Designing a minibinder against the UPF0145 protein D9V37_02535

We start with a 67-residue minibinder that lays its first strand alongside a strand of the target, while its second helix rests against a neighboring helix and loop. The target is the UPF0145 protein D9V37_02535 from Actinomycetes, possibly just one domain of it. Every structure and every effect on binding here is computed, and none has been tested experimentally.

The target sequence is: MLVTTTNDLPGWEITKVCGEVFGLTVRSRNAFSQMGSGFKSVFGGELKGMTKNLSDSRMEVMNRMLEEARAKGGNAVVAMRFDTSEMGDTWTEICAYGTAVVAVPVTDAAKESARELGYGV

The starting binder is: QTLEEFLAGEEGPLGEALLKIAADLGYSYPENELWYVTDRRIYHLRVRRIEKDGRIHFRIKFESRPR

Here is the predicted structure of the unmutated complex.
């Protein structure tokens, strides 16, 4: 499934707007405070582990967003953004959101790309 | 792996298709991001348009990872 930060997909036509879709997860900030603040000052590798965990969480919320997009009959997502929010001082919410659409290739170049991407044309 | 190495490999035709889409995005959107998600892998392209000496160039950062 194609996902873009842009509002359209040049060479493709949006034939249906399926709706807004979301993927989200919540992380405890205190799990790092109880275990990680002493470890951070001693073990620099823990900061690298936190970076990997945030990266994996972004991919997980994208996967959840795409499940909703497919359930709404979409074949692509446009206007996609990641967002992070703090819920007080305890929790962090990580979100991906965008607009699920049905996009069809209309130029010869887009039709060629669509065949390679398995877009059933 | 580099973009050049990806294009030279077995997934070269897929890489070329994604680059064509990314280039078309880059003409309309000077900075954009594109993902292509399969049941096995996530492909990610970050596209930046650069105008130098009256010419348009695209800088594309490519990443691929298991899903």

Binder Glu33, Trp35 and Val37 pair their backbones with target Thr5, Val3 and Met1. Each trial mutates the current lead, initially this starting design.

We begin with Ile21 to Val, on the binder's helix, where isoleucine packs against target Leu2 and Ser113. Against the current lead, the variant is at a large predicted disadvantage. It has no reliable pose, so contacts cannot explain why one methyl group costs so much here.

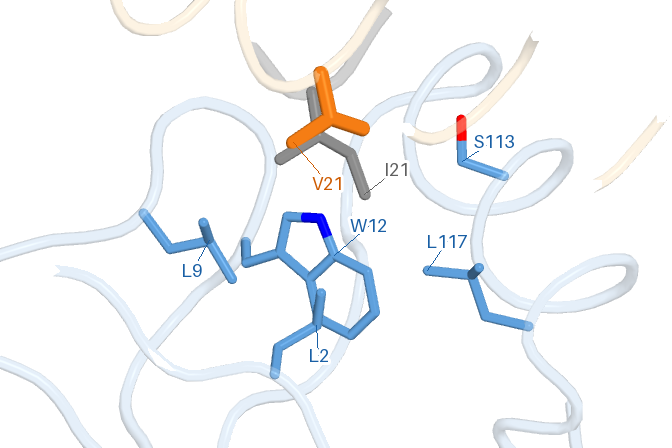
Ile21 to Val, overlaid on the earlier pose near target Leu2 and Ser113, with the old side chain gray, the new one orange and target residues blue. Each close-up shows one of several predicted models, with close polar atoms joined by dashes; the text follows the consensus of the predictions, so the two can differ.

Next come Leu14 to Ile, Leu34 to Pro and Val37 to Gln. Leu14 touches target Leu117, Leu34 grazes the target strand, and Val37 packs on target Leu66. My guess from the modeling is that binding weakens sharply. No convincing pose emerges; proline may distort the pairing strand.

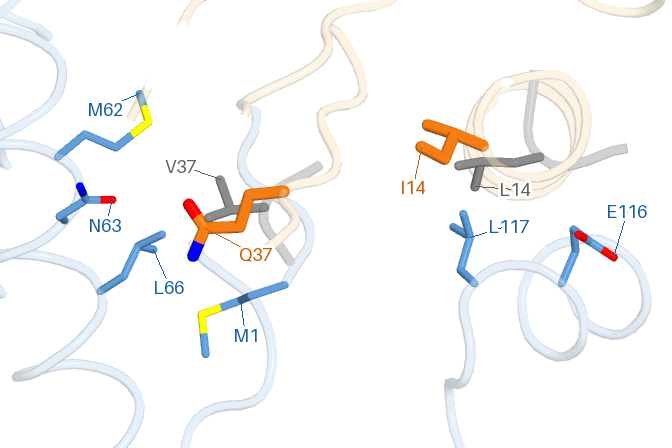
Val37 to Gln and Leu14 to Ile, overlaid on the earlier pose near target Leu66 and Leu117.

Now take Leu14 to Tyr, Ile21 to Val, Leu34 to Ile and Arg65 to Tyr. Beyond the contacts we have met, Arg65 hydrogen-bonds to target Ser55 and packs on Met59. The way I see it, this is a predicted loss. Tyr14 adds target Glu116 and Ile34 packs on target Thr4, but Val21 makes only light contact and the Ser55 bond disappears, perhaps outweighing those gains.

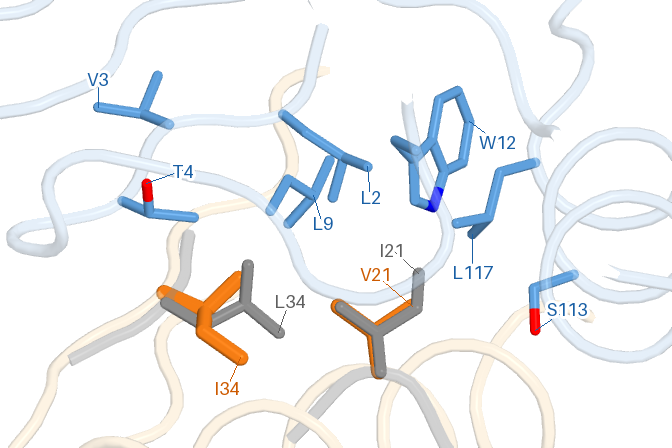
Ile21 to Val and Leu34 to Ile, with target Leu2, Thr4 and Ser113.

Leu25 packs on target Thr6 and Pro10, Asn32 on Thr6, and Leu34 skims the target strand. If we introduce Leu25 to Ala, Asn32 to Ala and Leu34 to Arg, we expect much looser binding. The pose is uncertain, possibly because two alanines leave target Thr6 poorly covered.

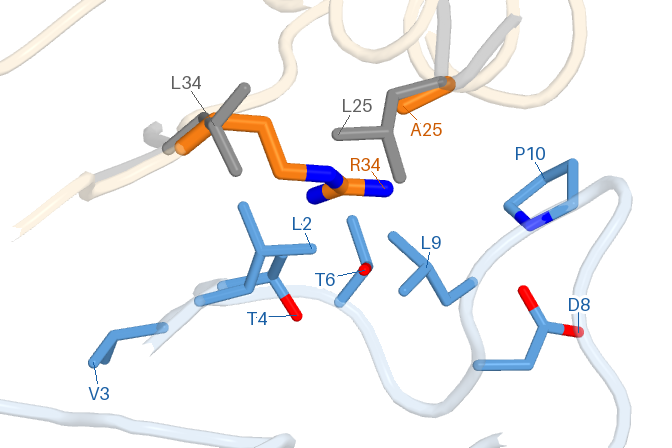
Leu25 to Ala and Leu34 to Arg, overlaid on the earlier pose near target Thr4, Thr6 and Pro10.

Then we have Leu25 to Asn, Ile42 to Leu and Arg67 to Tyr, whose old side chains meet target Thr6 and Pro10, Met59, and Asn63, respectively. The computed comparison strongly favors the current lead. No dependable pose results; polar asparagine may be a poor substitute for leucine's packing.

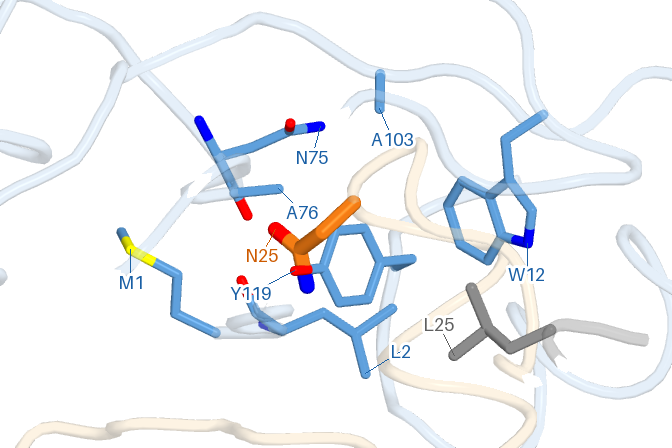
Leu25 to Asn, overlaid on the earlier pose, with target Met1, Leu2 and Trp12.

Consider Leu25 to Ile alone, again at target Thr6 and Pro10. My guess, from the prediction, is that it strengthens binding, and we carry it forward. Isoleucine keeps both contacts and adds target Leu9. Its branching nearer the backbone may fit this loop better while staying hydrophobic.

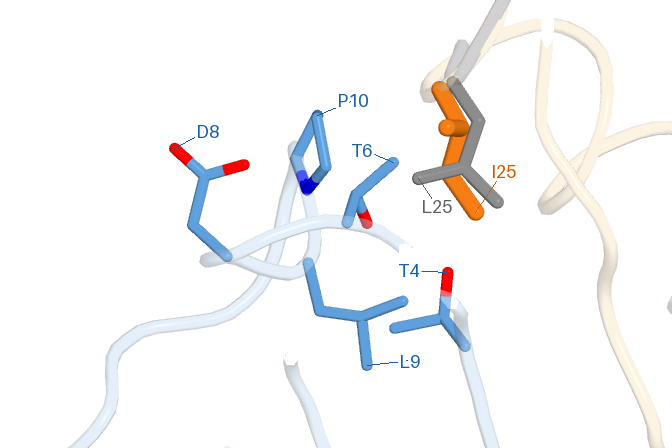
Leu25 to Ile, with target Thr6, Leu9 and Pro10.

Next are Leu18 to Phe, Ser28 to Glu, Leu34 to Ser and Val37 to Ser. Leu18 and Val37 pack on target Leu117 and Leu66, while Ser28 brushes target Pro10 and Leu34 the target strand. I read this as a large predicted loss. The binder finds no credible placement, perhaps because two serines strip hydrophobic bulk from its strand.

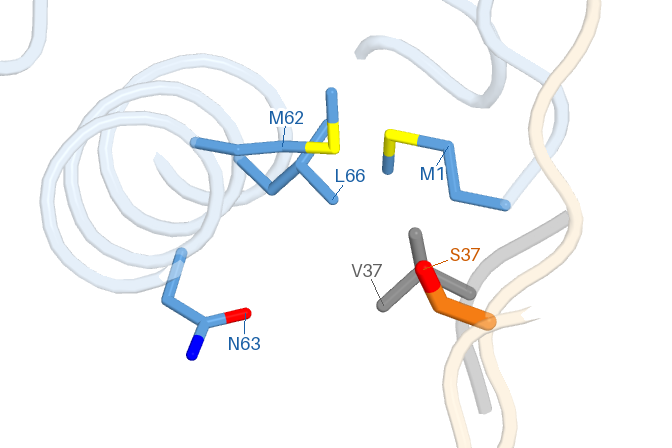
Val37 to Ser, overlaid on the earlier pose near target Met1, Met62 and Leu66.

Asp24 grazes target Pro10 and Ala109, Asn32 now only grazes Thr5 and Thr6, and Ile42 packs on Met59. If we introduce Asp24 to Leu, Asn32 to His and Ile42 to Met, the model gives tighter binding, and all three stay. Leu24 still touches lightly, His32 packs on target Thr6, and Met42 reaches target Met62 as well. Fuller packing may explain it, though no single mutation can claim the credit.

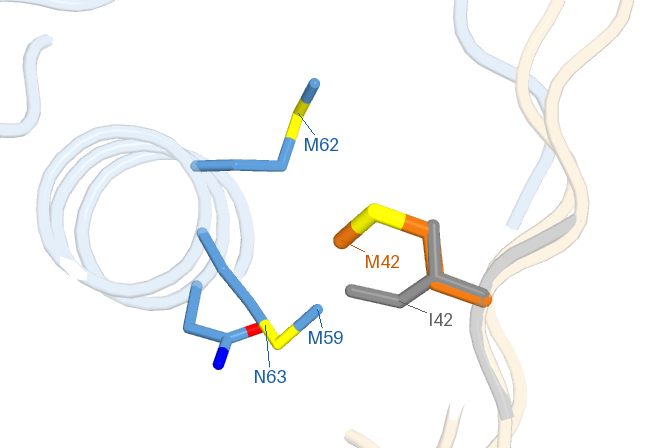
Ile42 to Met, with target Met59, Met62 and Asn63.

Now come Leu18 to Val, Ile21 to Leu, Leu24 to Met and Tyr36 to Glu. The first three lie along the target's helix and loop; Tyr36 packs on target Met1, Leu2 and Leu117 and hydrogen-bonds to Leu117's backbone. The predicted advantage goes heavily to the current lead. The binder shifts, and none of the four holds a stable contact. Glutamate probably suits that hydrophobic patch poorly.

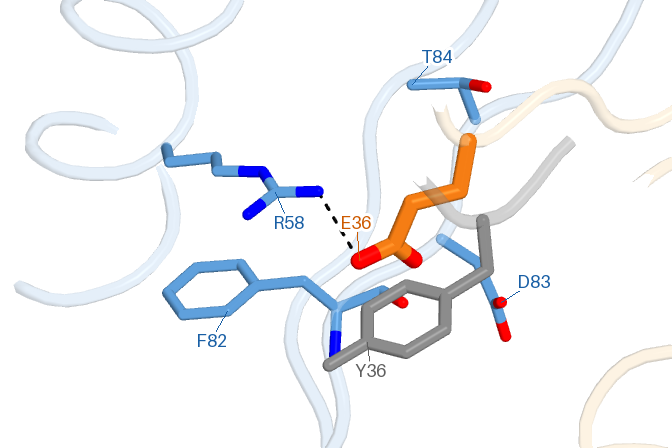
Tyr36 to Glu, with the old binder overlaid on the new pose near target Arg58, Phe82 and Asp83.

Take His32 to Phe, Trp35 to Phe and Tyr36 to Pro. His32 touches target Thr6, Tyr36 covers that same patch at Leu117, and Trp35 spans target Val3, Thr5, Met62, Met80 and Phe82. My guess from the model is much weaker binding. Phe32 keeps its contact, but Phe35 loses target Thr5 and Pro36 retains only target Leu2, suggesting that these smaller residues cover too little.

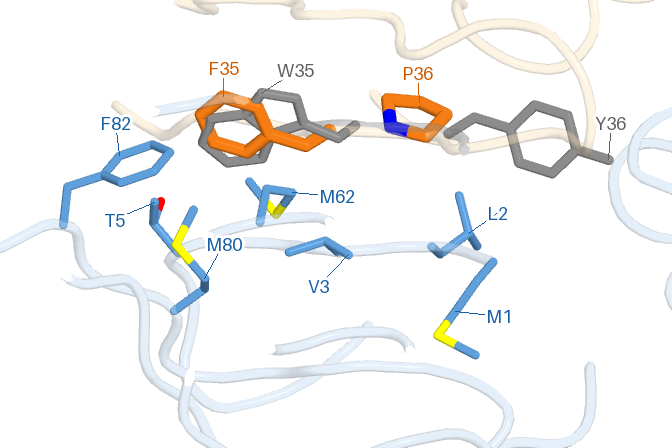
Trp35 to Phe and Tyr36 to Pro, with target Leu2, Val3, Thr5 and Phe82.

Next we try Pro13 to His, Ala17 to Asp, Ile21 to Val and Arg67 to Phe. Pro13 and Ala17 sit against target Glu116, Ala17 and Ile21 against Ser113, and Arg67 bonds to Asn63. As I see it, this is a major predicted loss. The pose moves and all four lose steady contact; aspartate may be repelled by target Glu116.

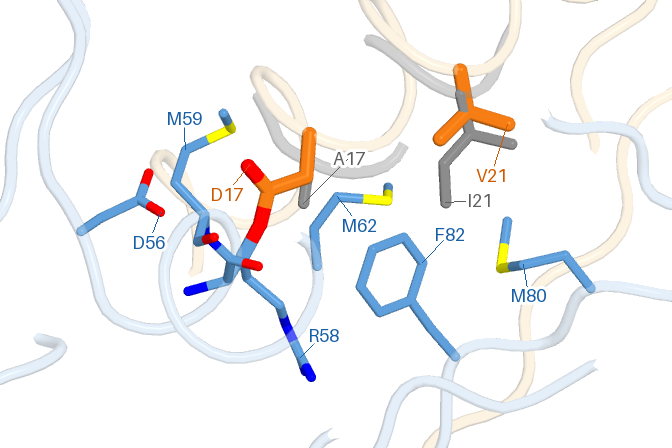
Ala17 to Asp and Ile21 to Val, with the old binder overlaid on the new pose near target Asp56, Met59 and Phe82.

Glu16 has no lasting contact, Lys20 forms a salt bridge with target Glu112, Ile21 packs on target Leu2 and Ser113, and Val37 on target Leu66. If we introduce Glu16 to Arg, Lys20 to Arg, Ile21 to Val and Val37 to Phe, we expect tighter binding, and this becomes the current lead. Arg20 keeps the bridge and adds a hydrogen bond to target Ser113, while Phe37 adds target Val3 and Met62. Arg16 stays clear and Val21 touches lightly. The added contacts may be why valine, costly alone, is tolerated here.

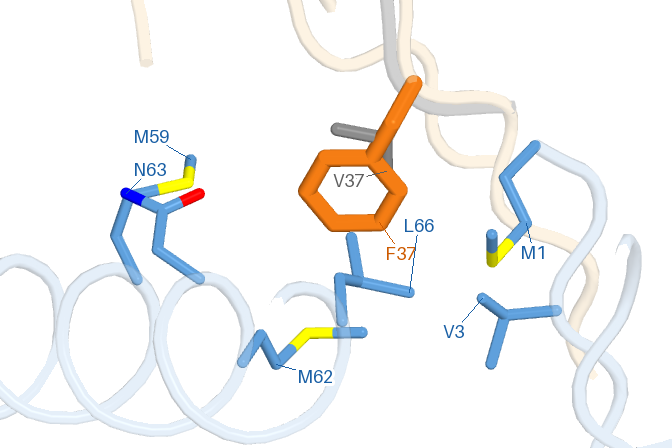
Val37 to Phe, with target Val3, Met62 and Leu66.

Then come Ala17 to Leu, Arg20 to Leu and Arg67 to Tyr. Ala17 nestles against target Ser113, Glu116 and Leu117, and the arginines bond to target Glu112 and Asn63. The current lead has a wide predicted advantage. Leu17 keeps only Glu116, Leu20 touches target Ala109, and Tyr67 packs on target Met59 and Asn63. Lost polar bonds and crowding between the helices are plausible causes.

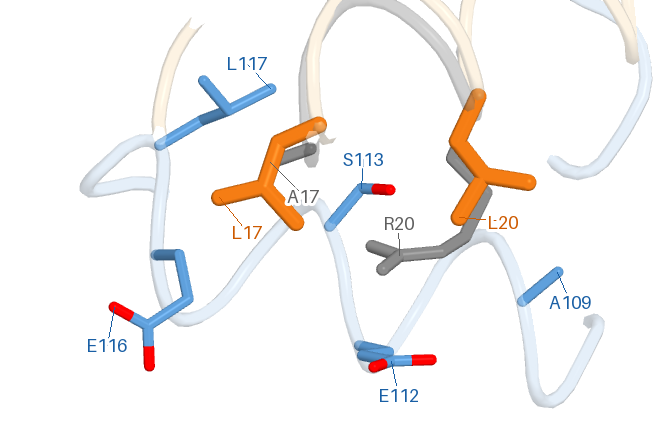
Ala17 to Leu and Arg20 to Leu, with target Glu112, Ser113 and Glu116.

Consider Leu24 to Asp, Ile25 to Leu and Phe37 to Ile. Leu24 now packs on target Pro10 and Ala110, Ile25 on the target loop, and Phe37 on target Val3, Met62 and Leu66. My model-based guess is weaker binding. Asp24 merely grazes Pro10 and Ile37 loses Met62, so reduced hydrophobic coverage seems likely. Leu25 keeps all three loop contacts, so reaching target Leu9 is not unique to isoleucine.

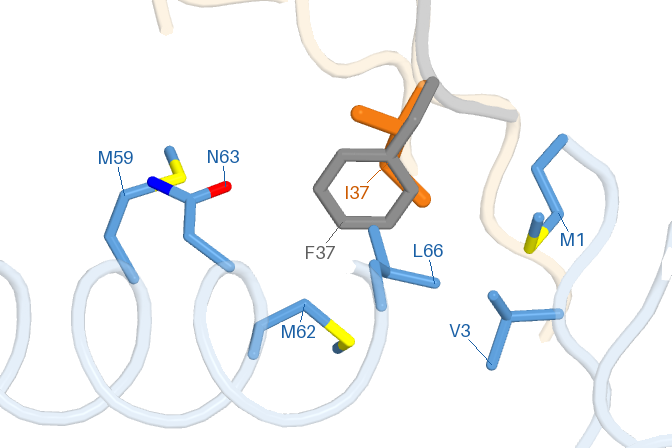
Phe37 to Ile, with target Val3, Met62 and Leu66.

Now we try Arg20 to Glu, Ile25 to Leu and Arg65 to Ile. The arginines form salt bridges with target Glu112 and Asp56, and Ile25 covers the target loop. I see a predicted loss for binding. Leu25 holds its contacts, but Glu20 scarcely touches and Ile65 keeps only target Met59. Losing both bridges to these acidic helices probably matters.

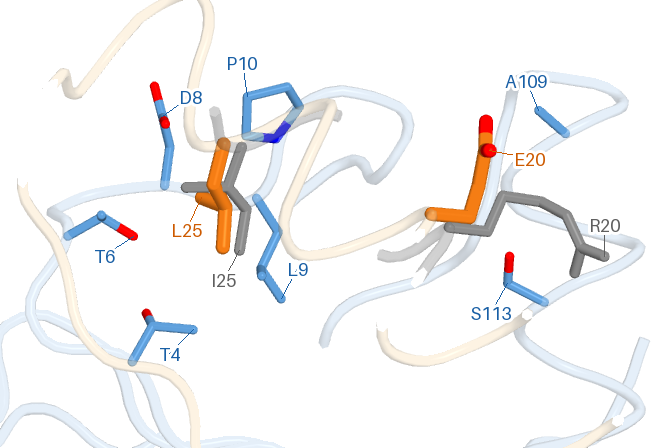
Ile25 to Leu and Arg20 to Glu, with target Thr6, Leu9, Pro10 and Ser113.

Ala17 sits against the target helix, Tyr29 packs on target Thr6 and hydrogen-bonds to Asp8, and Tyr36 covers target Met1, Leu2 and Leu117. If we introduce Ala17 to Gly, Tyr29 to Gln and Tyr36 to Arg, computed binding is far looser. Arg36 keeps the old contacts and adds target Tyr119, but Gly17 loses its packing and Gln29 loses Asp8, making those two the likelier causes.

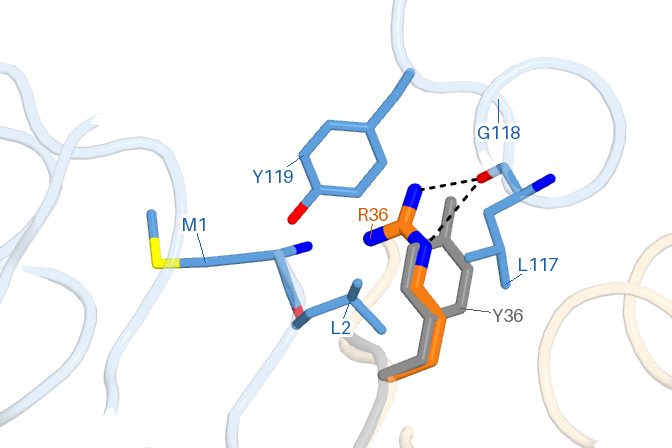
Tyr36 to Arg, with target Met1, Leu2, Leu117 and Tyr119.

Next are Leu18 to Trp, Arg20 to Phe, Trp35 to Leu and Met42 to Val. These residues meet target Leu117, Glu112, the patch around Phe82, and Met59, respectively. The prediction favors the current lead by a wide margin. The pose shifts: Val42 keeps Met59, but Trp18 makes only glancing contact, Phe20 cannot form the salt bridge, and Leu35 packs on target Met62 alone. Leucine is probably too small to replace tryptophan.

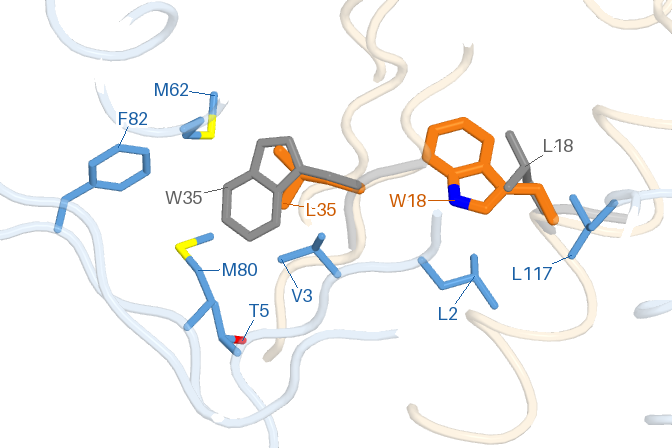
Trp35 to Leu and Leu18 to Trp, with target Met62, Met80, Phe82 and Leu117.

Take Leu24 to Glu, Glu33 to Asp and Leu34 to Arg. Leu24 packs on target Pro10 and Ala110, Glu33 pairs with target Thr5, and Leu34 skims the target strand. My guess from the computation is greatly weakened binding. No trustworthy pose appears; charge may be unwelcome where the leucines sat.

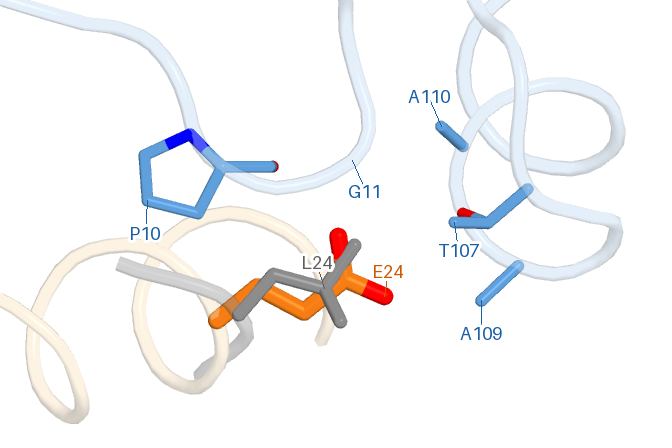
Leu24 to Glu, overlaid on the earlier pose near target Pro10, Ala109 and Ala110.

The best design therefore carries Arg16, Arg20, Val21, Leu24, Ile25, His32, Phe37 and Met42. It is predicted to bind far better than the start, with a confidently modeled interface.

Its sequence is: QTLEEFLAGEEGPLGRALLRVAALIGYSYPEHELWYFTDRRMYHLRVRRIEKDGRIHFRIKFESRPR

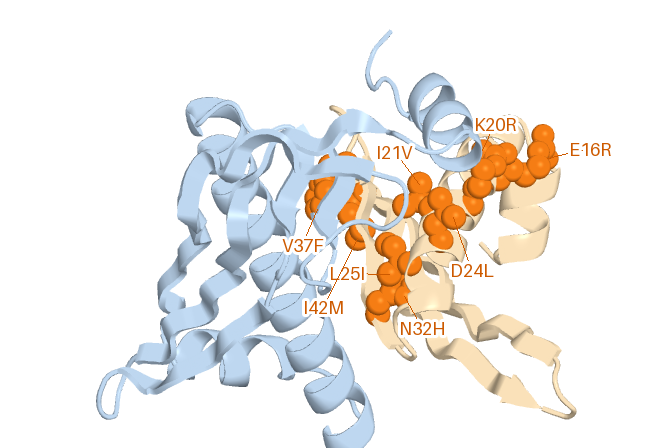
The final complex, with the target pale blue, the binder pale orange and side chains that differ from the start as orange spheres.

So what does this target want? The predictions favor a binder strand paired with target Met1, Val3 and Thr5, bearing large aromatics: Trp35 over target Met62, Met80 and Phe82, Tyr36 toward Leu117, and Phe37 toward Leu66. On the binder's helix, they favor small Ala17 and hydrophobic Leu18, Leu24 and Ile25. Around the edges, they favor Arg20 and Arg65 facing target Glu112 and Asp56, and Tyr29 bonding to target Asp8.

They disfavor proline in the pairing strand, smaller residues at binder position 35, acidic side chains on hydrophobic patches, and giving up the salt bridges. Most of these preferences are inferred from combined mutations, and Val21 reminds us that the same residue can fare differently in different company.